The target was 7,8-dihydroneopterin aldolase from Bacteroidota.

Target sequence: MNKILITGMEFFAFHGHYEEEKLAGNKFVVDLTLWYNTRKAEQSDNLEDALNYQSVYISVKEVISNTKVNLLEHLAAKILDTLFSEFDNLRKAEVYLKKVNPPMGGQIKDVGVVMRKKNKKEKK

Starting nanobody (VHH) sequence: QVQLQESGGGLVQPGGSLRLSCAASGSSIGNMYMGWYRQPPGKQREWVATIFPKGTRYYADSVKGRFAISRDNAKNTVYLQMNDLKPEDTAVYYCNAILLLGTSWGQGTQVTVSS

Modelled complex:
């Protein structure tokens, strides 16, 4: 089972615990590693047999743009749960979600969370 | 391209219910991300709800538990069931369809909640 990488998806959104974050917003960067069985797409060359990364991008965009949460962990979980609900052939996923230049009172490039989940259908 | 037409708006008393419909034509909505937005009097358009192609649904906090978005792909239609309506729900409601290269909007339907 092979993986697809979708990296550097950038969004501006208003997630965060602090009022400054909710008013001013932050830049978020999302990297995804998505595991699915690539064998059918390798042989058929049909888009329908592959994981549609354009649909994945729209799904991530809609979660980040339309929802508001306080914690990076909650947003990361929401992204992963949505992907498993919307993509039946997705077996495992990892999200690396970063908040760029967060308001911390110091100089830090970003703060991020890495979260991994398996599709329930992956259990034998 | 997809064309969208909302219907089902009207005048309702607080606590009442309405069901909005968004009929699509020109393309099937089966693989589209569909949403409802509203524009209250004198305010900017705000997001209400989104339904994903496989049925995942998200709601604005102000409507959670009261509104339900749904889709019927066979009828090429999206619905917004609005229960326990409040005066602050008064707005023009717009349906949209989200595609990679753009967003299609309906013309809107007026919902007025007043005593």
């Amino acid at each position: 089972m092979n993986k697809i990488l979708i990296t550097g998806m950038e969004f501006f959104a208003f997630h965060g615990h602090y009022e400054e974050e909710k008013l001013a917003g932050n830049k978020f960067v999302v990297d995804l590693t998505l595991w699915y069985n690539t064998r059918k797409a390798e042989q058929s060359d049909n888009l329908e047999d592959a994981l549609n990364y354009q649909s994945v991008y729209i799904s991530v965009k809609e979660v980040i743009s339309n929802t508001k949460v306080n914690l990076l962990e909650h947003l990361a979980a929401k992204i992963l749960d949505t992907l498993f609900s919307e993509f039946d052939n997705l077996r495992k996923a990892e999200v690396y979600l970063k908040k760029v230049n967060p308001p911390m009172g110091g100089q830090i490039k970003d703060v991020g969370v890495v979260m991994r989940k398996k599709n329930k259908k992956e259990k034998k | 391209q997809v064309q969208l037409q909302e219907s089902g708006g009207g005048l309702v008393q607080p606590g009442g219910s309405l069901r909005l419909s968004c009929a699509a034509s020109g393309s099937s909505i089966g693989n589209m991300y569909m949403g409802w937005y509203r524009q209250p009097p004198g305010k900017q358009r705000e997001w209400v709800a989104t339904i994903f192609p496989k049925g995942t649904r998200y709601y604005a906090d102000s409507v959670k538990g009261r509104f339900a978005i749904s889709r019927d792909n066979a009828k090429n239609t999206v619905y917004l069931q609005m229960n326990d309506l409040k005066p602050e729900d008064t707005a023009v409601y717009y349906c949209n369809a989200i595609l990679l290269l753009g967003t299609s909007w309906g013309q809107g339907t007026q919902v007025t909640v007043s005593s």

All structures and binding outcomes described here were predicted by computer, and none was measured.

Trial 1 made the replacement L100D in the binder's CDR3, and predicted binding improved. Leucine had rested against Q54 and I58 on a target helix, whereas aspartate only grazed them. The contacts did not explain the gain, although they suggested that the leucine's packing was dispensable. L100D was carried forward in the best design so far.

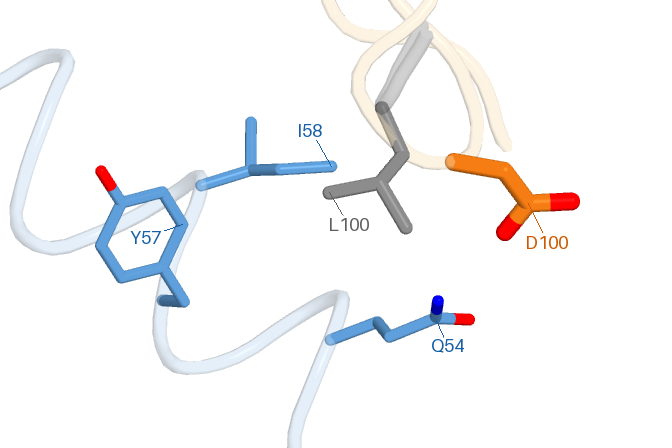
L100D beside target Q54, Y57 and I58, with the old side chain in gray, the new one in orange and target residues in blue. Each close-up shows one of several predicted models, with close polar atoms joined by dashes; the text counts only contacts that most of the models share.

In trial 2, K54N in CDR2 ranked far worse than the best design so far. Lysine had lain against target E86, hydrogen-bonded to it through the backbone and formed a salt bridge with target D88. The variant could not be placed reliably on the target. Asparagine is shorter and neutral, so the loss of reach or charge may have been responsible.

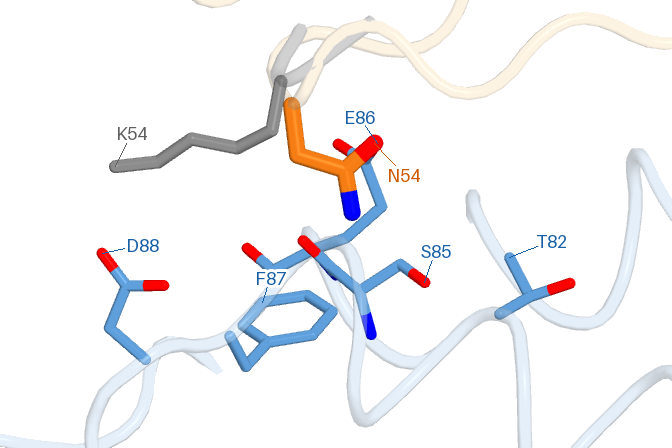
K54N laid onto the earlier design's pose, near target S85, E86 and D88.

Trial 3 tried Y33V in CDR1, and the modelled interaction became much weaker. Tyrosine had covered target I58 and S59, with hydrogen bonds to S59 and the backbone of target S55. No dependable binding arrangement emerged with valine, whose short, branched side chain probably could not span the distance to this helix.

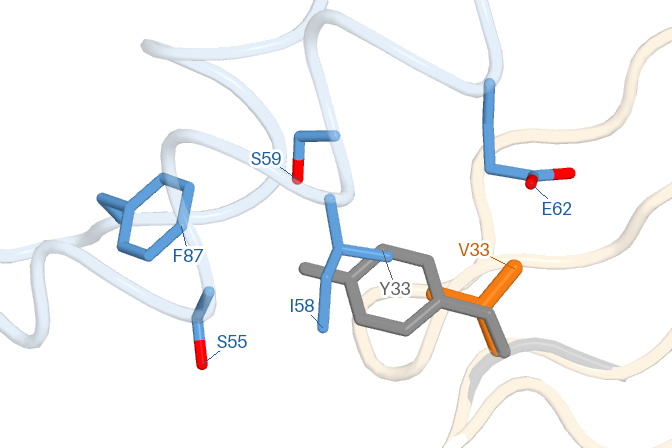
Y33V superimposed on the earlier design's pose, with target S55, I58 and S59.

With F52Y in CDR2, trial 4 sharply reduced predicted binding. Phenylalanine had nestled among target S59, E62, V63, T82 and E86, bridging two helical stretches. The variant's position on the target was uncertain. Because tyrosine differs only by a hydroxyl, the site plausibly lacked either the room or a hydrogen-bond partner for a polar group at the ring's tip.

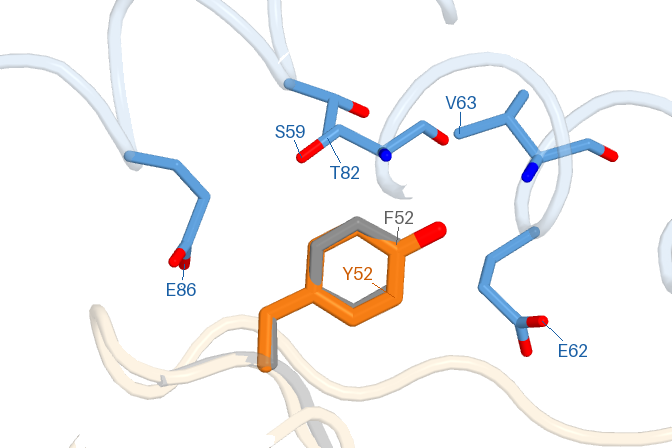
F52Y overlaid on the earlier design's pose, among target S59, E62, V63, T82 and E86.

Trial 5 put F52G at the same position and also ranked far worse. Glycine removed the ring that had joined those helical stretches, and the prediction gave no trustworthy complex. An unfilled space was a likely cause, perhaps compounded by a more flexible CDR2 backbone.

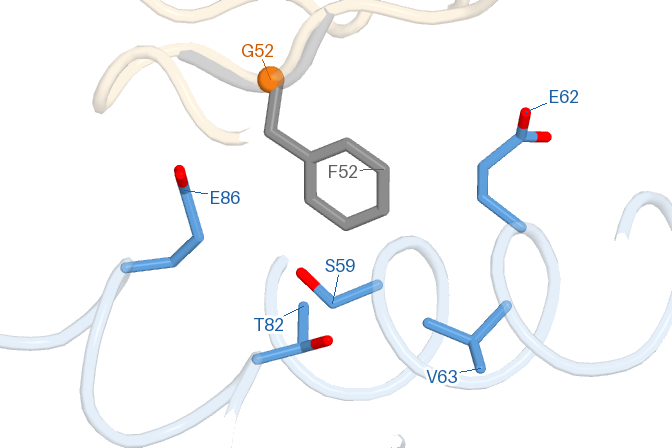
F52G set onto the earlier design's pose, among target S59, E62, V63, T82 and E86.

Trial 6 introduced Y58L in CDR2, and the modelled interaction got stronger. Tyrosine had contacted target V63, T67 and K78 and hydrogen-bonded to target T82. Leucine kept V63 and T67, gave up K78 and T82, and picked up target E62. Nearby, binder T50 switched its hydrogen bond from target N66 to E62, and binder F52 lost touch with V63. The smaller hydrophobic side chain may have let this face of the nanobody settle more favorably around E62. Y58L joined L100D in the best design so far.

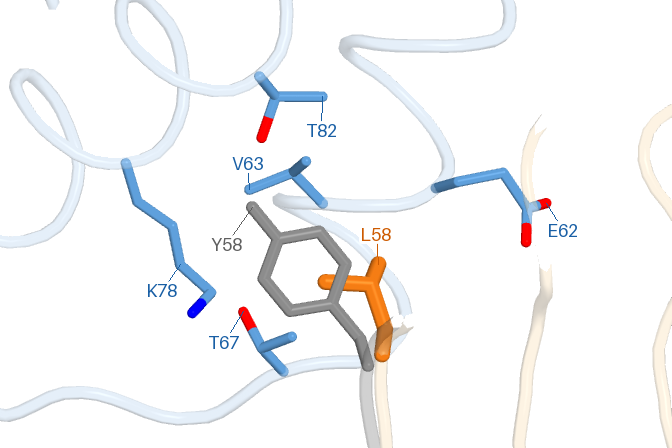
Y58L with target E62, V63, T67, K78 and T82.

F52R, in trial 7, was expected to reduce affinity greatly. In the updated design, phenylalanine sat against target S59, E62, T82 and E86; with arginine, no reliable placement was found. The neighboring glutamates might seem to invite a positive charge, but the results for tyrosine, glycine and arginine together suggested a need for a nonpolar group of the proper shape.

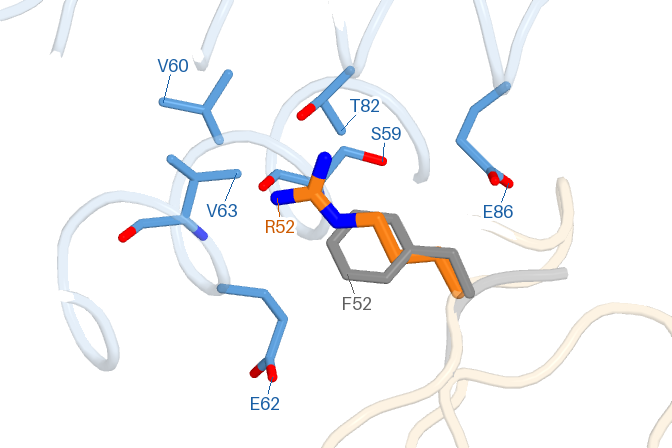
F52R laid onto the earlier design's pose, near target S59, E62, T82 and E86.

Trial 8, Y33F, left predicted binding essentially unchanged and was not adopted. Phenylalanine lay against target S55, I58 and S59 without the tyrosine's hydrogen bonds. Set beside the valine result, this implied that the ring mattered more than the hydroxyl. Hydrogen bonds can add little overall when they merely replace bonds to water.

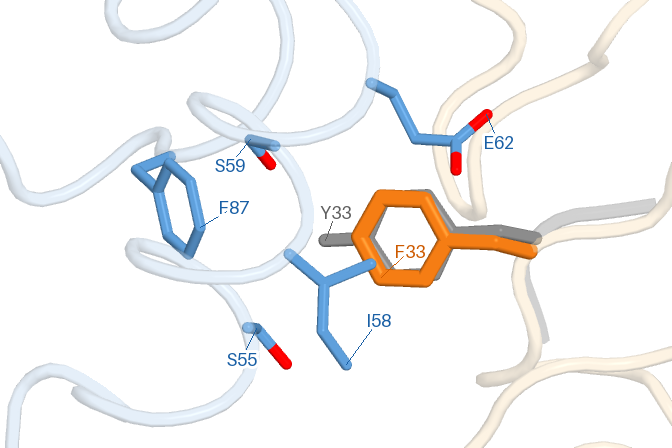
Y33F against target S55, I58 and S59.

In trial 9, Y33K made predicted binding weaker. Lysine still reached target I58 and S59 and hydrogen-bonded to target S55, though the bond to S59 disappeared. Binder I98 shifted from target I58 to E62, while binder L58 lost its E62 contact. A long, flexible chain seemed to stand in for the ring better than valine had, but without matching its flat packing surface.

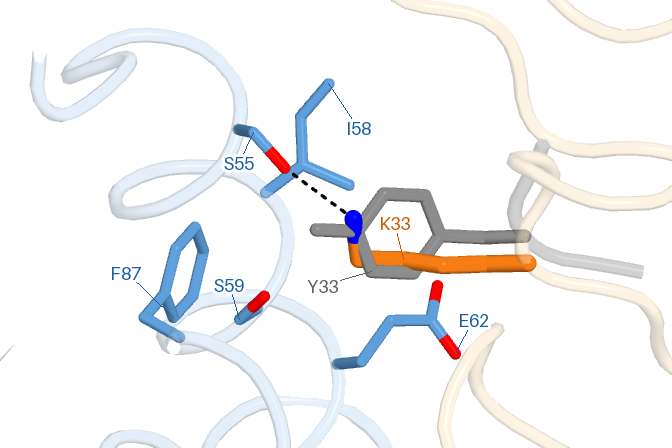
Y33K alongside target S55, I58, S59 and E62.

Trial 10 tested P53Y in CDR2, which ranked far worse. Proline had only brushed target E86, and tyrosine did the same, so the contacts offered no explanation. Proline restricts backbone rotation, and its role may have been to shape the loop that presented binder F52 and K54 to the target.

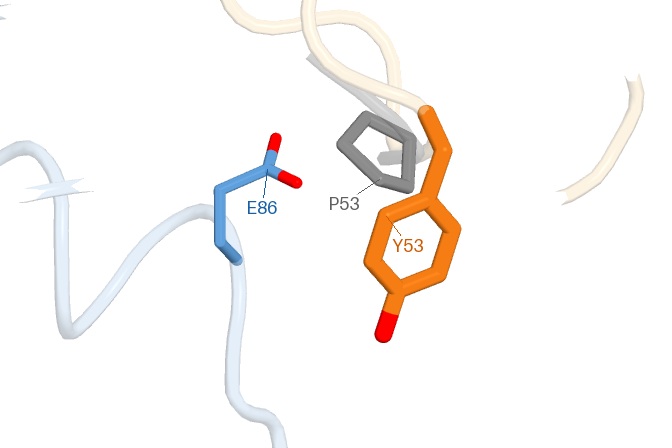
P53Y next to target E86.

Predicted binding was much weaker with P53G in trial 11. Glycine made a backbone hydrogen bond to target E86, which proline had hardly reached, while binder I98 lost contact with target I58. The cost of ordering a more flexible loop could have outweighed the new bond.

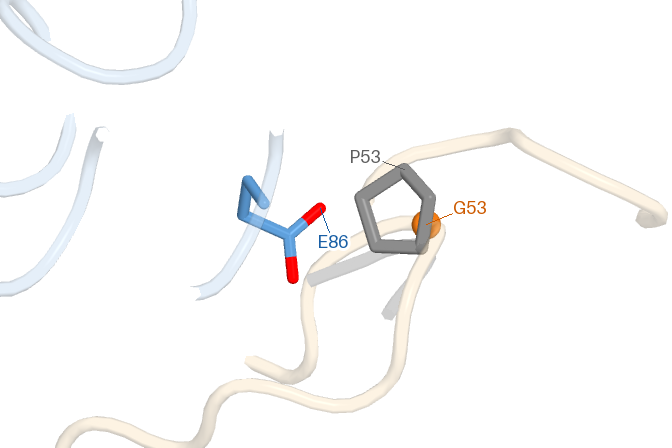
P53G beside target E86.

Trial 12 made the replacement K54H and greatly weakened the modelled interaction. In the best design so far, lysine had its packing and backbone hydrogen bond with target E86, but no longer showed the salt bridge to target D88. Histidine, like asparagine, yielded no credible bound arrangement. The salt bridge alone was therefore unlikely to explain the preference for lysine, whose long, flexible chain or general attraction to this acidic patch may have mattered.

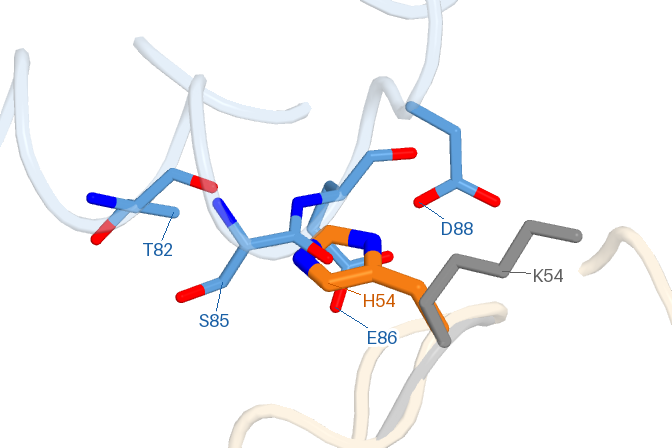
K54H superimposed on the earlier design's pose, near target S85, E86 and D88.

P53A reduced predicted binding in trial 13, though less severely than tyrosine or glycine had. Alanine replaced proline's marginal contact with a backbone hydrogen bond to target E86. Being compact and less flexible than glycine, it may have preserved more of the loop's shape, consistent with a structural role for proline.

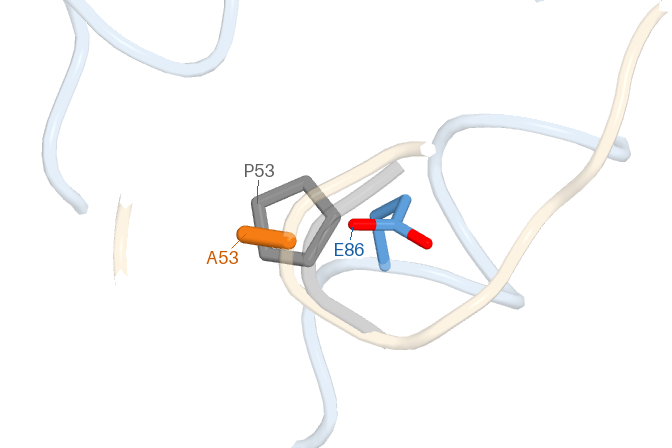
P53A with target E86.

Trial 14 returned to CDR3 with D100W, which ranked about level with the best design so far. Where aspartate had skimmed target Q54 and I58, tryptophan leaned on target Q54 and Y57, and binder I98 lost its hold on I58. The gain and loss may have offset each other, or packing here may have counted for little. Aspartate stayed.

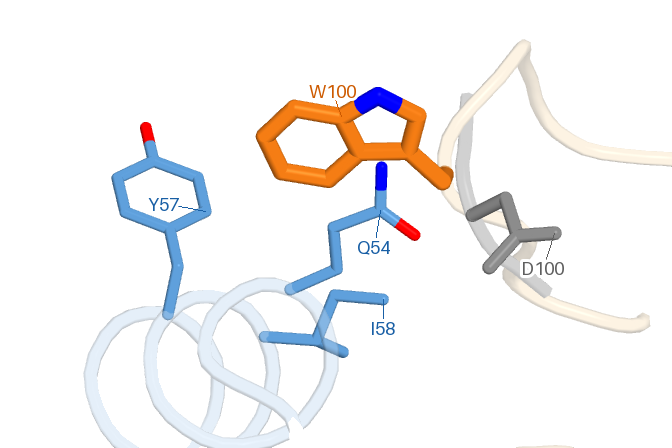
D100W near target Q54, Y57 and I58.

In trial 15, L101R in CDR3 made no appreciable difference to predicted binding and was not kept. Neither leucine nor arginine held a persistent contact with the target, which probably explained why a change from hydrophobic to charged was tolerated.

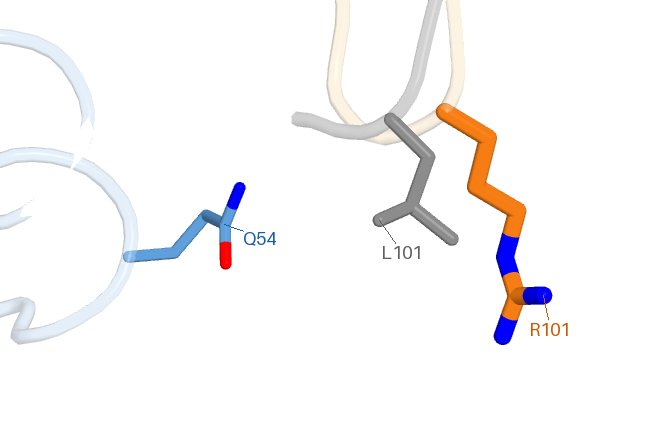
L101R shown with target Q54.

With D100V in trial 16, expected affinity remained about the same. Valine made closer contact with target Q54 than aspartate had, and binder I98 moved from target I58 to E62. Since valine and tryptophan both roughly matched aspartate, the earlier gain over leucine was unlikely to reflect a need for negative charge. D100 was retained.

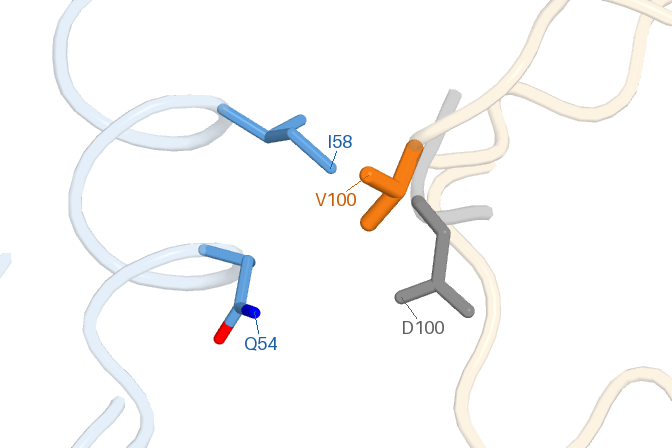
D100V beside target Q54 and I58.

Trial 17 tried L101M, and the modelled interaction held steady. Leucine had made no lasting contact, and methionine only glanced off target Q54. The position appeared too peripheral to contribute much, and the replacement was not carried forward.

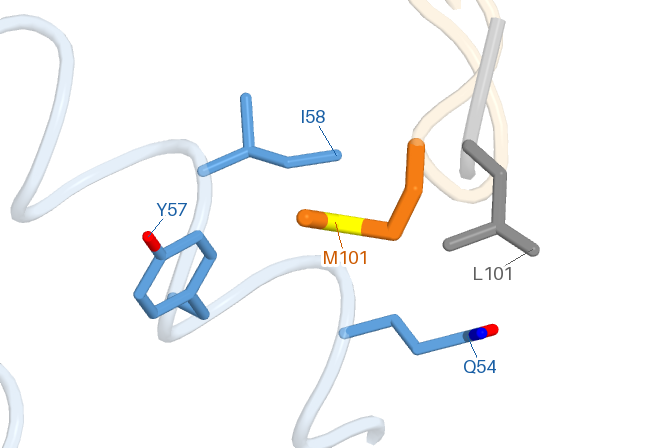
L101M with target Q54, Y57 and I58.

The best design overall was L100D+Y58L. It ranked far better than the starting nanobody, and its interface was predicted with confidence.

Final sequence: QVQLQESGGGLVQPGGSLRLSCAASGSSIGNMYMGWYRQPPGKQREWVATIFPKGTRLYADSVKGRFAISRDNAKNTVYLQMNDLKPEDTAVYYCNAILDLGTSWGQGTQVTVSS

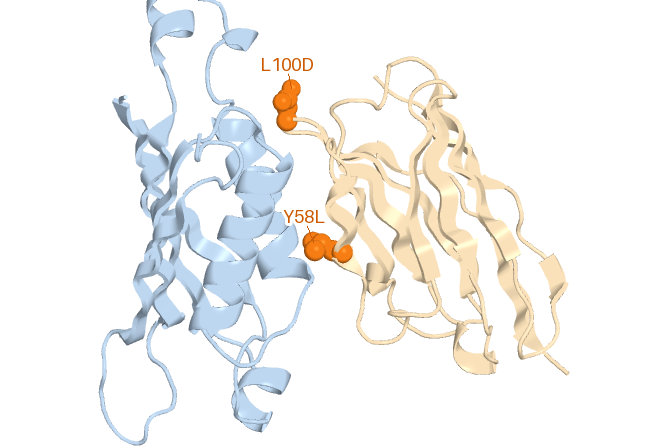
The whole final complex, with the target in pale blue, the binder in pale orange and the L100D+Y58L side chains as orange spheres.

The predictions favored a binder that gripped the target's helical surface mainly through CDR2, supported by an aromatic ring in CDR1. At binder position 52 they favored phenylalanine against target S59, E62, T82 and E86, and adding a hydroxyl, introducing arginine or removing the side chain was very costly. At binder position 33, tyrosine or phenylalanine suited target S55, I58 and S59, while lysine fared worse and valine far worse. Leucine was preferred to tyrosine at binder position 58, against target E62, V63 and T67.

Around target E86, the predictions favored keeping the CDR2 turn intact. The binder's K54, G55 and T56 all made backbone hydrogen bonds to that residue, with P53 probably holding the loop in shape, and every replacement tried at 53 or 54 reduced predicted binding. Binder W47 also met target N66 and T67, binder T50 bonded to target E62, and binder I98 touched target I58. Like G55 and T56, these were never varied, so their preferences remained unknown.

Binder positions 100 and 101 were more forgiving: aspartate, valine and tryptophan served about equally at 100, where leucine was less favorable, and 101 was indifferent to the changes tried. Overall, the predictions favored preserving ring packing and the CDR2 turn, and argued against trading either for an extra hydrogen bond or a seemingly complementary charge.